The target was the peptide ABC transporter permease from Bacillaceae.

Target sequence: MSKADEIRDIVYINGHVNKKCFITYGIEFKEFYHSLPTPLANILLLKHGFEDSDYHYQTHMDYVEEEQIHLLAEDDVYNYGDFCWIDFEDVSSLDLLEPQDIAALLYLGHLKKPLNSPFNNKLGNQFVYLAHDDGFYNKIYFRDVYDMKHILSRIIPLKMSEIKQKRFVFRRKKLEYPILPLVLANTLLTLTNDGLFIDFEHMVQSRRDIKIPLYTIGDFDDMNEMYNDRFEHKEMSKLQAHLVLTHKELEWSIEEVQ

Starting minibinder sequence: MDEEEKDEILEEAIKLIEEFAKQLEISDKIEDPEAKKEFEEKVVKKIKDLINEKIKLAVKLHREFPDDPRVMDILFELVEVRREIKEMEE

Predicted starting complex, target first:
């Protein structure tokens, strides 16, 4: 039985808007990276190195500059286990880190929770990407709620493109879909408070549109609970709506059940 | 730096953490709020710089002995103590 038989085309997002945090399943680092509205400047590798990373001698930290992030995004993270990657503005900012800063960053990366804040003003980081179990389950902190909405608006058409491209193996032209309007992304953000489950596996294409089922399946704190409830309770969870893309107008909408 | 120096730094850090814990036990037994505050100010004054120095040394030990799990364990305990000291300064 192959590894592909265990992978489902689903995305789970539990949003803690007051903490500006997503807990996710089904979003890989490369998908996160490609869904950002602006490119990342540099990435600091707090727990797990990367073969082609740079090394900052003063702090003994590995990092990747903007020009090489595509190599990190394409890397196979199998056997990475848990890892923690954060962005930062300038390589010279690493020279400003004091032992207290380094200790707090190591605490974040190894204990997978911030000591006080996930954000460091010397680094100017906008994100913290805490990956578990080779990146199957992630916790993502955002400095700005605005970026939470922009990720939602971009990740859905990206996932749909990837899934459709996979199903049409011989197609050379990349399938691209429009980003969601921010008003719809805001509606989805609200649903994430109840554990939004986006079921791309059961999306239905008709002559008029494509419909993707949206469920709420609850709040999960760890991967074992998430994994069991994702597979065991999905069909019994609350179907809330369908996310709809019309073929002619290329317009996204949410079609509520009842 | 060698293994003996590493072990000595870790032992000193453990003793400092244990001293702080004892001071907290004493502080918890003080009923008068003004006396408790005065006691805690003395604890902060005595221990703060020592904790900061041990954090600096522990970060250096992590750099030189990245595979020793005791170094990270003690570093994180020192950081927790530093956070409690900061709360006492309020």
């Amino acid at each position: 039985m192959s590894k592909a038989d265990e992978i489902r085309d689903i995305v789970y997002i539990n949003g803690h808007v007051n903490k500006k945090c997503f807990i996710t399943y089904g979003i890989e680092f490369k998908e996160f990276y490609h869904s950002l509205p602006t490119p990342l400047a540099n990435i600091l590798l707090l727990k797990h190195g990367f073969e082609d990373s740079d090394y900052h001698y003063q702090t003994h930290m590995d990092y990747v500059e903007e020009e090489q992030i595509h190599l990190l995004a394409e890397d196979d993270v199998y056997n990475y286990g848990d890892f923690c990657w954060i962005d930062f503005e300038d390589v010279s900012s690493l020279d400003l880190l004091e032992p207290q800063d380094i200790a707090a960053l190591l605490y974040l990366g190894h204990l997978k929770k911030p000591l006080n804040s996930p954000f460091n003003n010397k680094l100017g980081n906008q994100f913290v990407y805490l990956a578990h179990d080779d990146g199957f389950y992630n916790k993502i902190y955002f400095r700005d709620v605005y970026d939470m909405k922009h990720i939602l608006s971009r990740i859905i058409p990206l996932k749909m493109s990837e899934i459709k491209q996979k199903r049409f193996v011989f197609r050379r032209k990349k399938l691209e879909y429009p980003i969601l309007p921010l008003v719809l992304a805001n509606t989805l953000l609200t649903l994430t408070n109840d554990g939004l489950f986006i079921d791309f596996e059961h999306m239905v294409q008709s002559r008029r549109d494509i419909k993707i089922p949206l469920y709420t399946i609850g709040d999960f704190d760890d991967m074992n609970e998430m994994y069991n409830d994702r597979f065991e309770h999905k069909e019994m969870s609350k179907l809330q709506a369908h996310l709809v893309l019309t073929h002619k107008e290329l317009e996204w909408s949410i079609e509520e059940v009842q | 730096m060698d293994e003996e120096e590493k072990d000595e730094i870790l032992e000193e850090a453990i003793k400092l953490i244990e001293e702080f814990a004892k001071q907290l036990e004493i502080s918890d037994k003080i009923e008068d709020p003004e006396a408790k505050k005065e006691f805690e100010e003395k604890v902060v004054k005595k221990i703060k710089d020592l904790i900061n120095e041990k954090i600096k040394l522990a970060v250096k030990l992590h750099r030189e002995f990245p595979d020793d799990p005791r170094v990270m364990d003690i570093l994180f305990e020192l950081v927790e103590v530093r956070r409690e000291i900061k709360e006492m300064e309020e």

All structures were computed rather than measured, and every outcome is a prediction drawn from a modeled interface.

## Trial 1: F76W

F76W underperformed the starting design in silico by a wide margin. Phe76, on the binder's third helix, had packed against target Leu106, Tyr107, His110 and Leu111, whereas the variant could not be placed reliably. The larger indole ring may not have fitted among these helical residues.

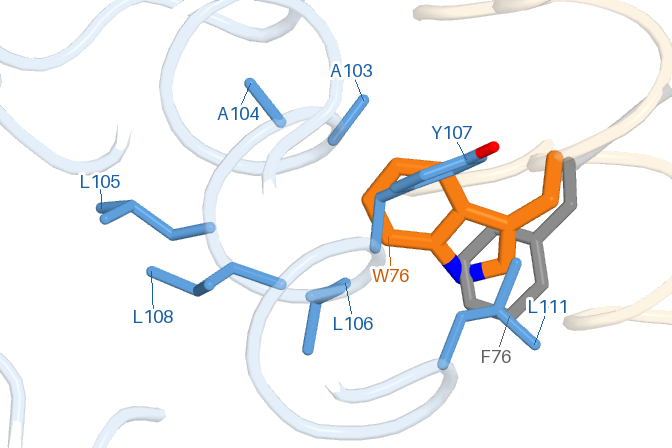
F76W overlaid on the earlier pose near target Leu106, Tyr107 and Leu111, with the old side chain gray, the new one orange and target residues blue. In every panel, a dashed line is a polar contact in that particular model; the text counts only contacts that most of the models share.

## Trial 2: I55W

I55W also underperformed in silico. On the binder's second helix, Ile55 had rested against target Gln100. Tryptophan left the binding mode uncertain, possibly because its bulk held the helices apart.

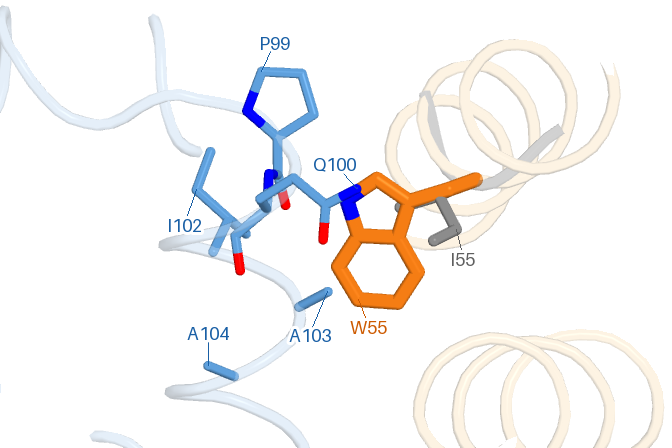
I55W overlaid on the earlier pose near target Pro99, Gln100 and Ala103.

## Trial 3: N52V and V59F

Together, N52V and V59F greatly underperformed in silico. Binder Asn52 had hydrogen-bonded to target Gln100, and binder Val59 had packed against target Pro99 and Ile102. No dependable complex emerged. Crowding by phenylalanine was plausible, but neither substitution was tested alone.

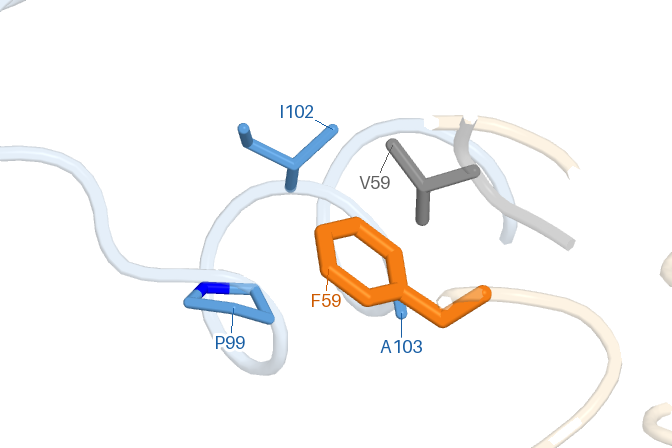
V59F near target Pro99, Ile102 and Ala103.

## Trial 4: F76D

With F76D, the binder underperformed in silico, and the starting design remained the incumbent. The placement was again uncertain. Aspartate put a short, charged side chain where a ring had covered a largely hydrophobic target patch, probably sacrificing packing and making burial costly.

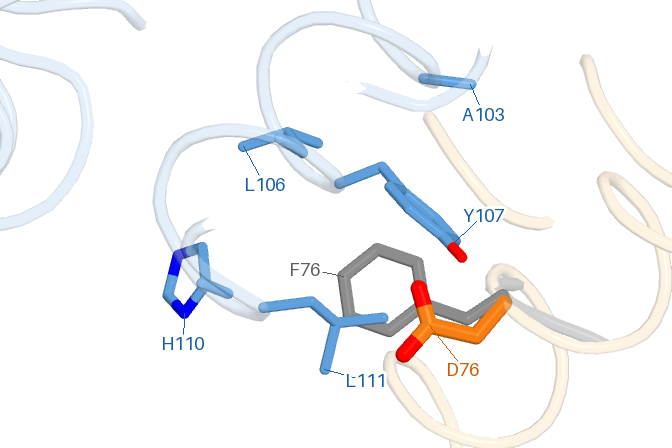
F76D overlaid on the earlier pose near target Leu106, Tyr107, His110 and Leu111.

## Trial 5: H62Y and R82Y

The combination of H62Y and R82Y outperformed the incumbent in silico and replaced it. Like the histidine before it, binder Tyr62 packed against target Leu106, but it added a hydrogen bond to the backbone of target His60. Binder residue 82 only grazed target Gln100, before and after. The new bond may have helped, although the gain could not be assigned to either substitution.

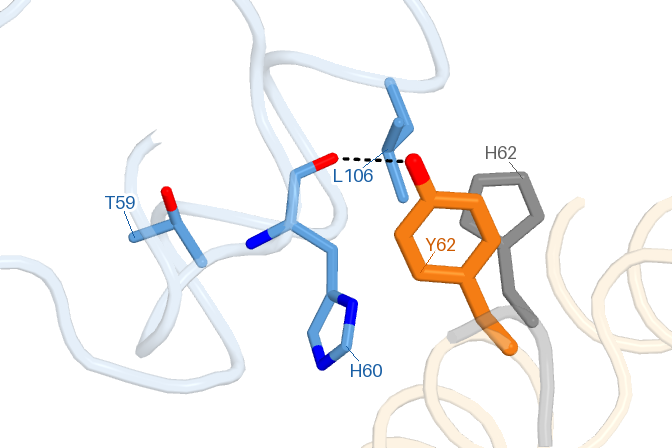
H62Y near target Thr59, His60 and Leu106.

## Trial 6: R83S

R83S outperformed in silico and was carried forward. Serine preserved the arginine's contact with target Leu115 and added a hydrogen bond to Asn116 in the same loop. Elsewhere, binder Ile55 reached target Pro99, and binder Leu75 and Val79 met target Ala103. The shorter side chain may have let the binder settle closer.

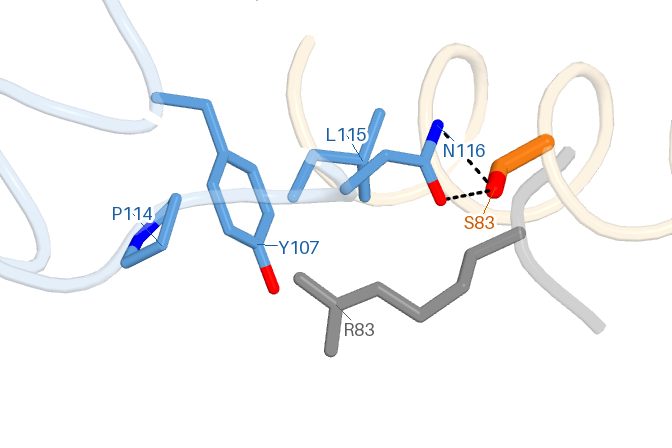
R83S near target Tyr107, Leu115 and Asn116.

## Trial 7: R63T and F76V

Pairing R63T with F76V produced a design that underperformed heavily in silico. Binder Thr63 maintained the arginine's contact with target His60, but binder Val76 held only target Tyr107 and Leu111, giving up Leu106 and His110. Neighboring contacts also shifted. Reduced coverage by valine was the likelier cause, though it was not isolated.

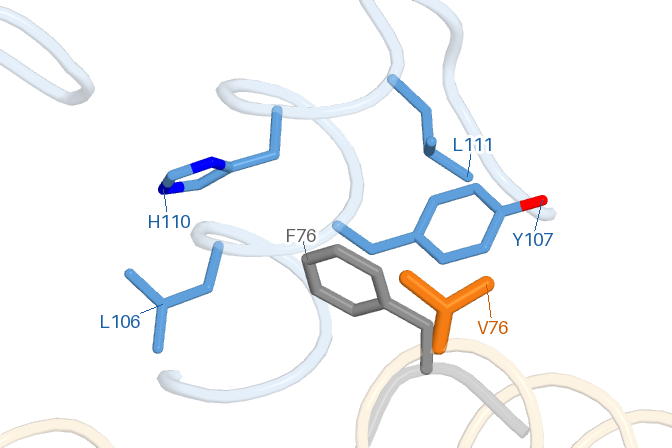
F76V near target Leu106, Tyr107, His110 and Leu111.

## Trial 8: F76M

F76M underperformed the incumbent substantially in silico. Methionine retained target Leu106 and His110 but lost Tyr107 and Leu111. Despite some new contacts elsewhere, binder Ile55 left target Pro99, and binder Leu75 and Val79 left target Ala103. A flexible hydrophobic chain apparently could not span the patch as the flat ring had.

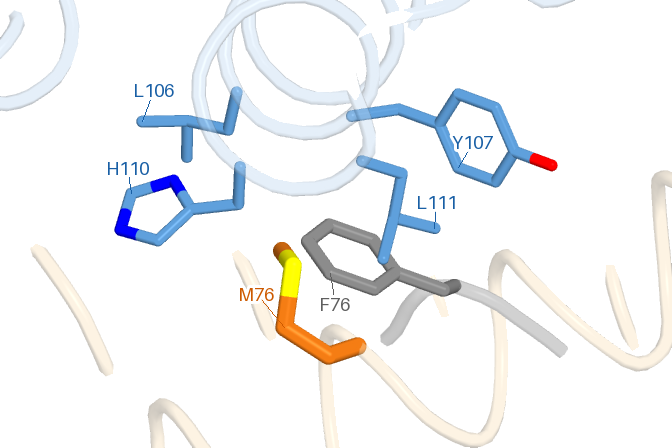
F76M near target Leu106, Tyr107, His110 and Leu111.

## Trial 9: I55E

In silico, I55E underperformed. Binder residue 55 exchanged its contacts with target Pro99 and Gln100 for one with Ala103, and the more distant hydrogen bond from binder Ser83 to target Asn116 disappeared. Taken with I55W, this suggested that the site suited a moderately sized, nonpolar side chain.

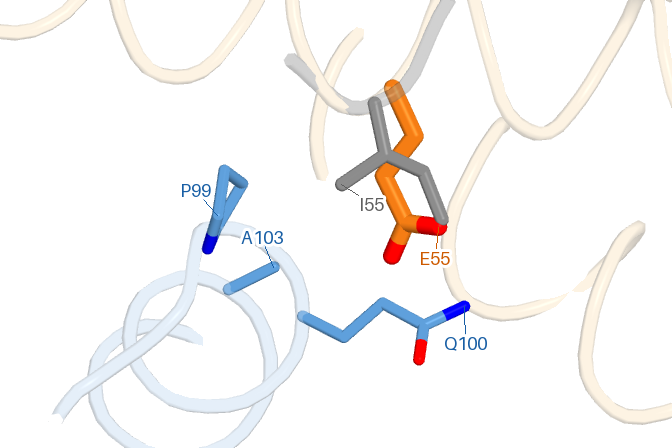
I55E near target Pro99, Gln100 and Ala103.

## Trial 10: N52L

The N52L variant outperformed in silico and became the incumbent. Binder Leu52 packed against target Gln100 in place of the asparagine's hydrogen bond, while binder Ile55 lost contact with that glutamine. An exposed hydrogen bond competes with water, so covering the glutamine's aliphatic portion may have been worth more.

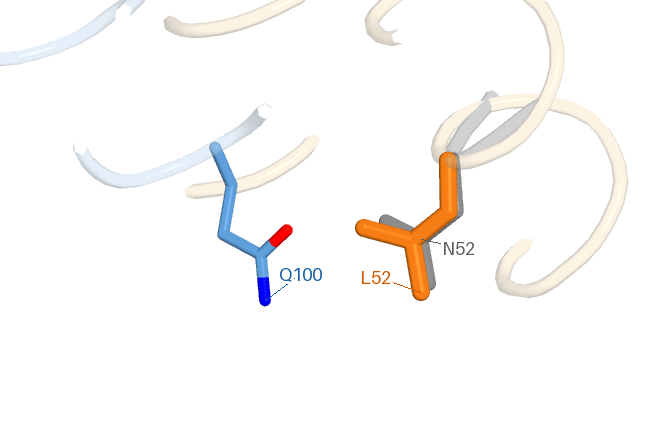
N52L beside target Gln100.

## Trial 11: L52F and E80M

Introduced together, L52F and E80M underperformed sharply in silico. Binder Leu52 had contacted target Gln100, and binder Glu80 had both packed against and hydrogen-bonded to target Tyr107. The variant had no well-defined placement. Either added bulk at position 52 or the loss of a polar group at 80 could have been responsible.

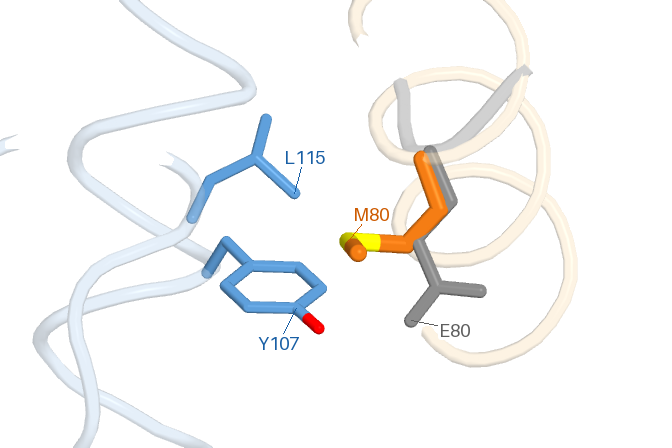
E80M overlaid on the earlier pose near target Tyr107 and Leu115.

## Trial 12: Y62E and F76L

The design carrying Y62E and F76L markedly underperformed in silico. Both original binder rings had packed against target Leu106, with Phe76 also covering Tyr107, His110 and Leu111. Without them, the complex could not be modeled with confidence. This agreed with earlier results at position 76, but the new charge at 62 may also have contributed.

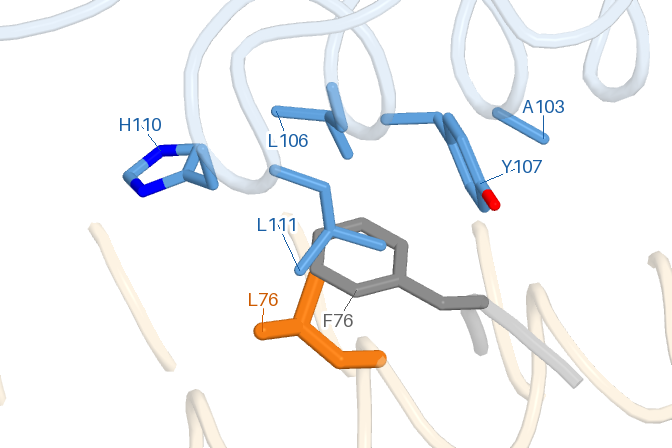
F76L near target Leu106, Tyr107, His110 and Leu111.

## Trial 13: E80R

E80R roughly matched the incumbent in silico and was not retained. Binder Arg80 reproduced both the packing and the hydrogen bond that glutamate had made with target Tyr107. Since a tyrosine hydroxyl can donate or accept a hydrogen bond, reach and polarity may have mattered more than the sign of the charge.

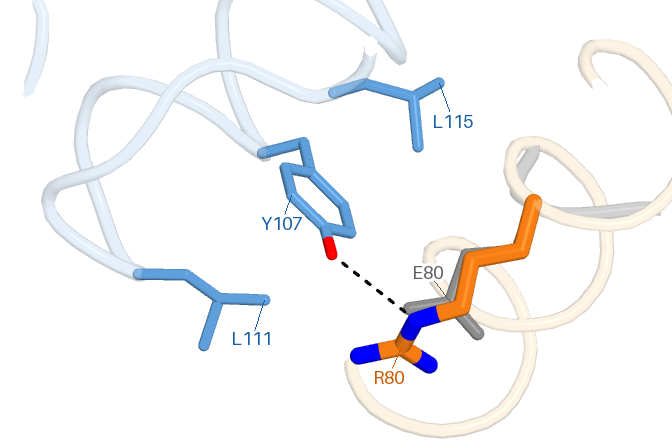
E80R near target Tyr107, Leu111 and Leu115.

## Trial 14: Y62S

Y62S left performance in silico essentially unchanged, and the incumbent stood. Binder Tyr62, by then no longer bonded to target His60, had packed against target Leu106, which serine scarcely reached. That packing therefore seemed to contribute little in this design.

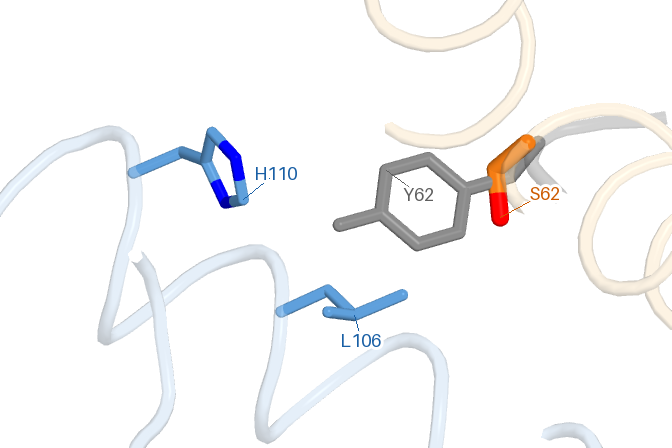
Y62S near target Leu106 and His110.

## Trial 15: R63F

R63F outperformed the incumbent in silico and was adopted. Like arginine, binder Phe63 packed against His60 on a target strand. Neighboring binder Tyr62 gained both packing and a hydrogen bond with target His110. The benefit may have come from ring-to-ring contact, from the tyrosine's new interactions, or from both.

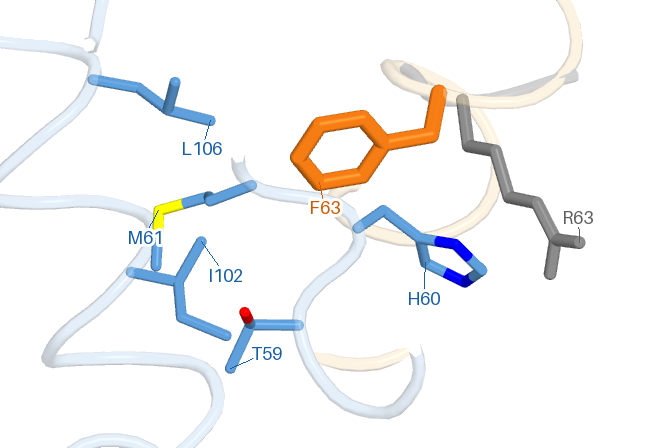
R63F near target His60, Met61, Ile102 and Leu106.

## Trial 16: V59I and F63N

V59I with F63N performed about level with the incumbent in silico and was not kept. Binder Ile59 added target Pro99 to the valine's contact with Ile102, binder Asn63 still met target His60, and binder Leu75 lost target Ala103. The substitutions may have offset each other, or each may have mattered little.

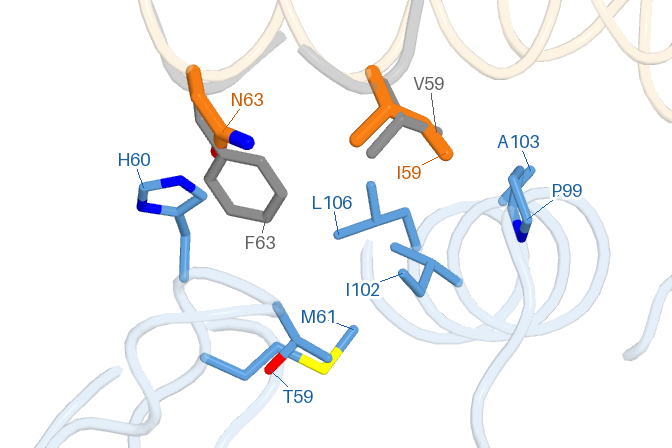
V59I and F63N near target His60, Pro99 and Ile102.

## Final design

The best design was the incumbent from trial 15, carrying N52L, H62Y, R63F, R82Y and R83S. It outperformed the starting design in silico by a wide margin, and its interface was predicted with confidence.

Final sequence: MDEEEKDEILEEAIKLIEEFAKQLEISDKIEDPEAKKEFEEKVVKKIKDLILEKIKLAVKLYFEFPDDPRVMDILFELVEVYSEIKEMEE

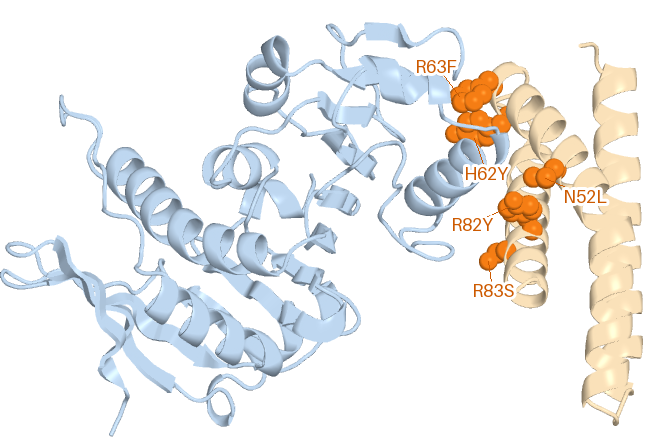
The final complex, with the target pale blue, the binder pale orange and side chains that differ from the start as orange spheres.

## What the predictions favored

The predictions favored two binder helices lying against the target's helical surface from Pro99 to Leu111. Binder Phe76 appeared central, spanning target Leu106, Tyr107, His110 and Leu111. Larger, charged and flexible replacements each underperformed alone, as did both pairs that placed a branched aliphatic residue there. Around it, nonpolar binder Met72, Leu75 and Val79 covered target His110, Ala103, Tyr107 and Leu115, though these positions were never varied.

Near target Pro99, Gln100 and Ile102, the preference was for moderately sized aliphatic side chains: Leu52, Ile55 and Val59 on the binder. Tryptophan and glutamate were disfavored at 55, and phenylalanine at 52 or 59 occurred only in pairs that underperformed.

Toward the edges, the models favored phenylalanine over arginine at binder position 63, against target His60, although asparagine was tolerated alongside Ile59. Binder Tyr62 usefully placed a ring and hydroxyl near target His110, yet had been replaceable before that contact formed, and the contribution of binder Tyr82 was never isolated. A long polar side chain of either charge served at binder position 80, bonding to target Tyr107. At 83, the predictions favored small, polar serine over arginine beside the target's Leu115–Asn116 loop.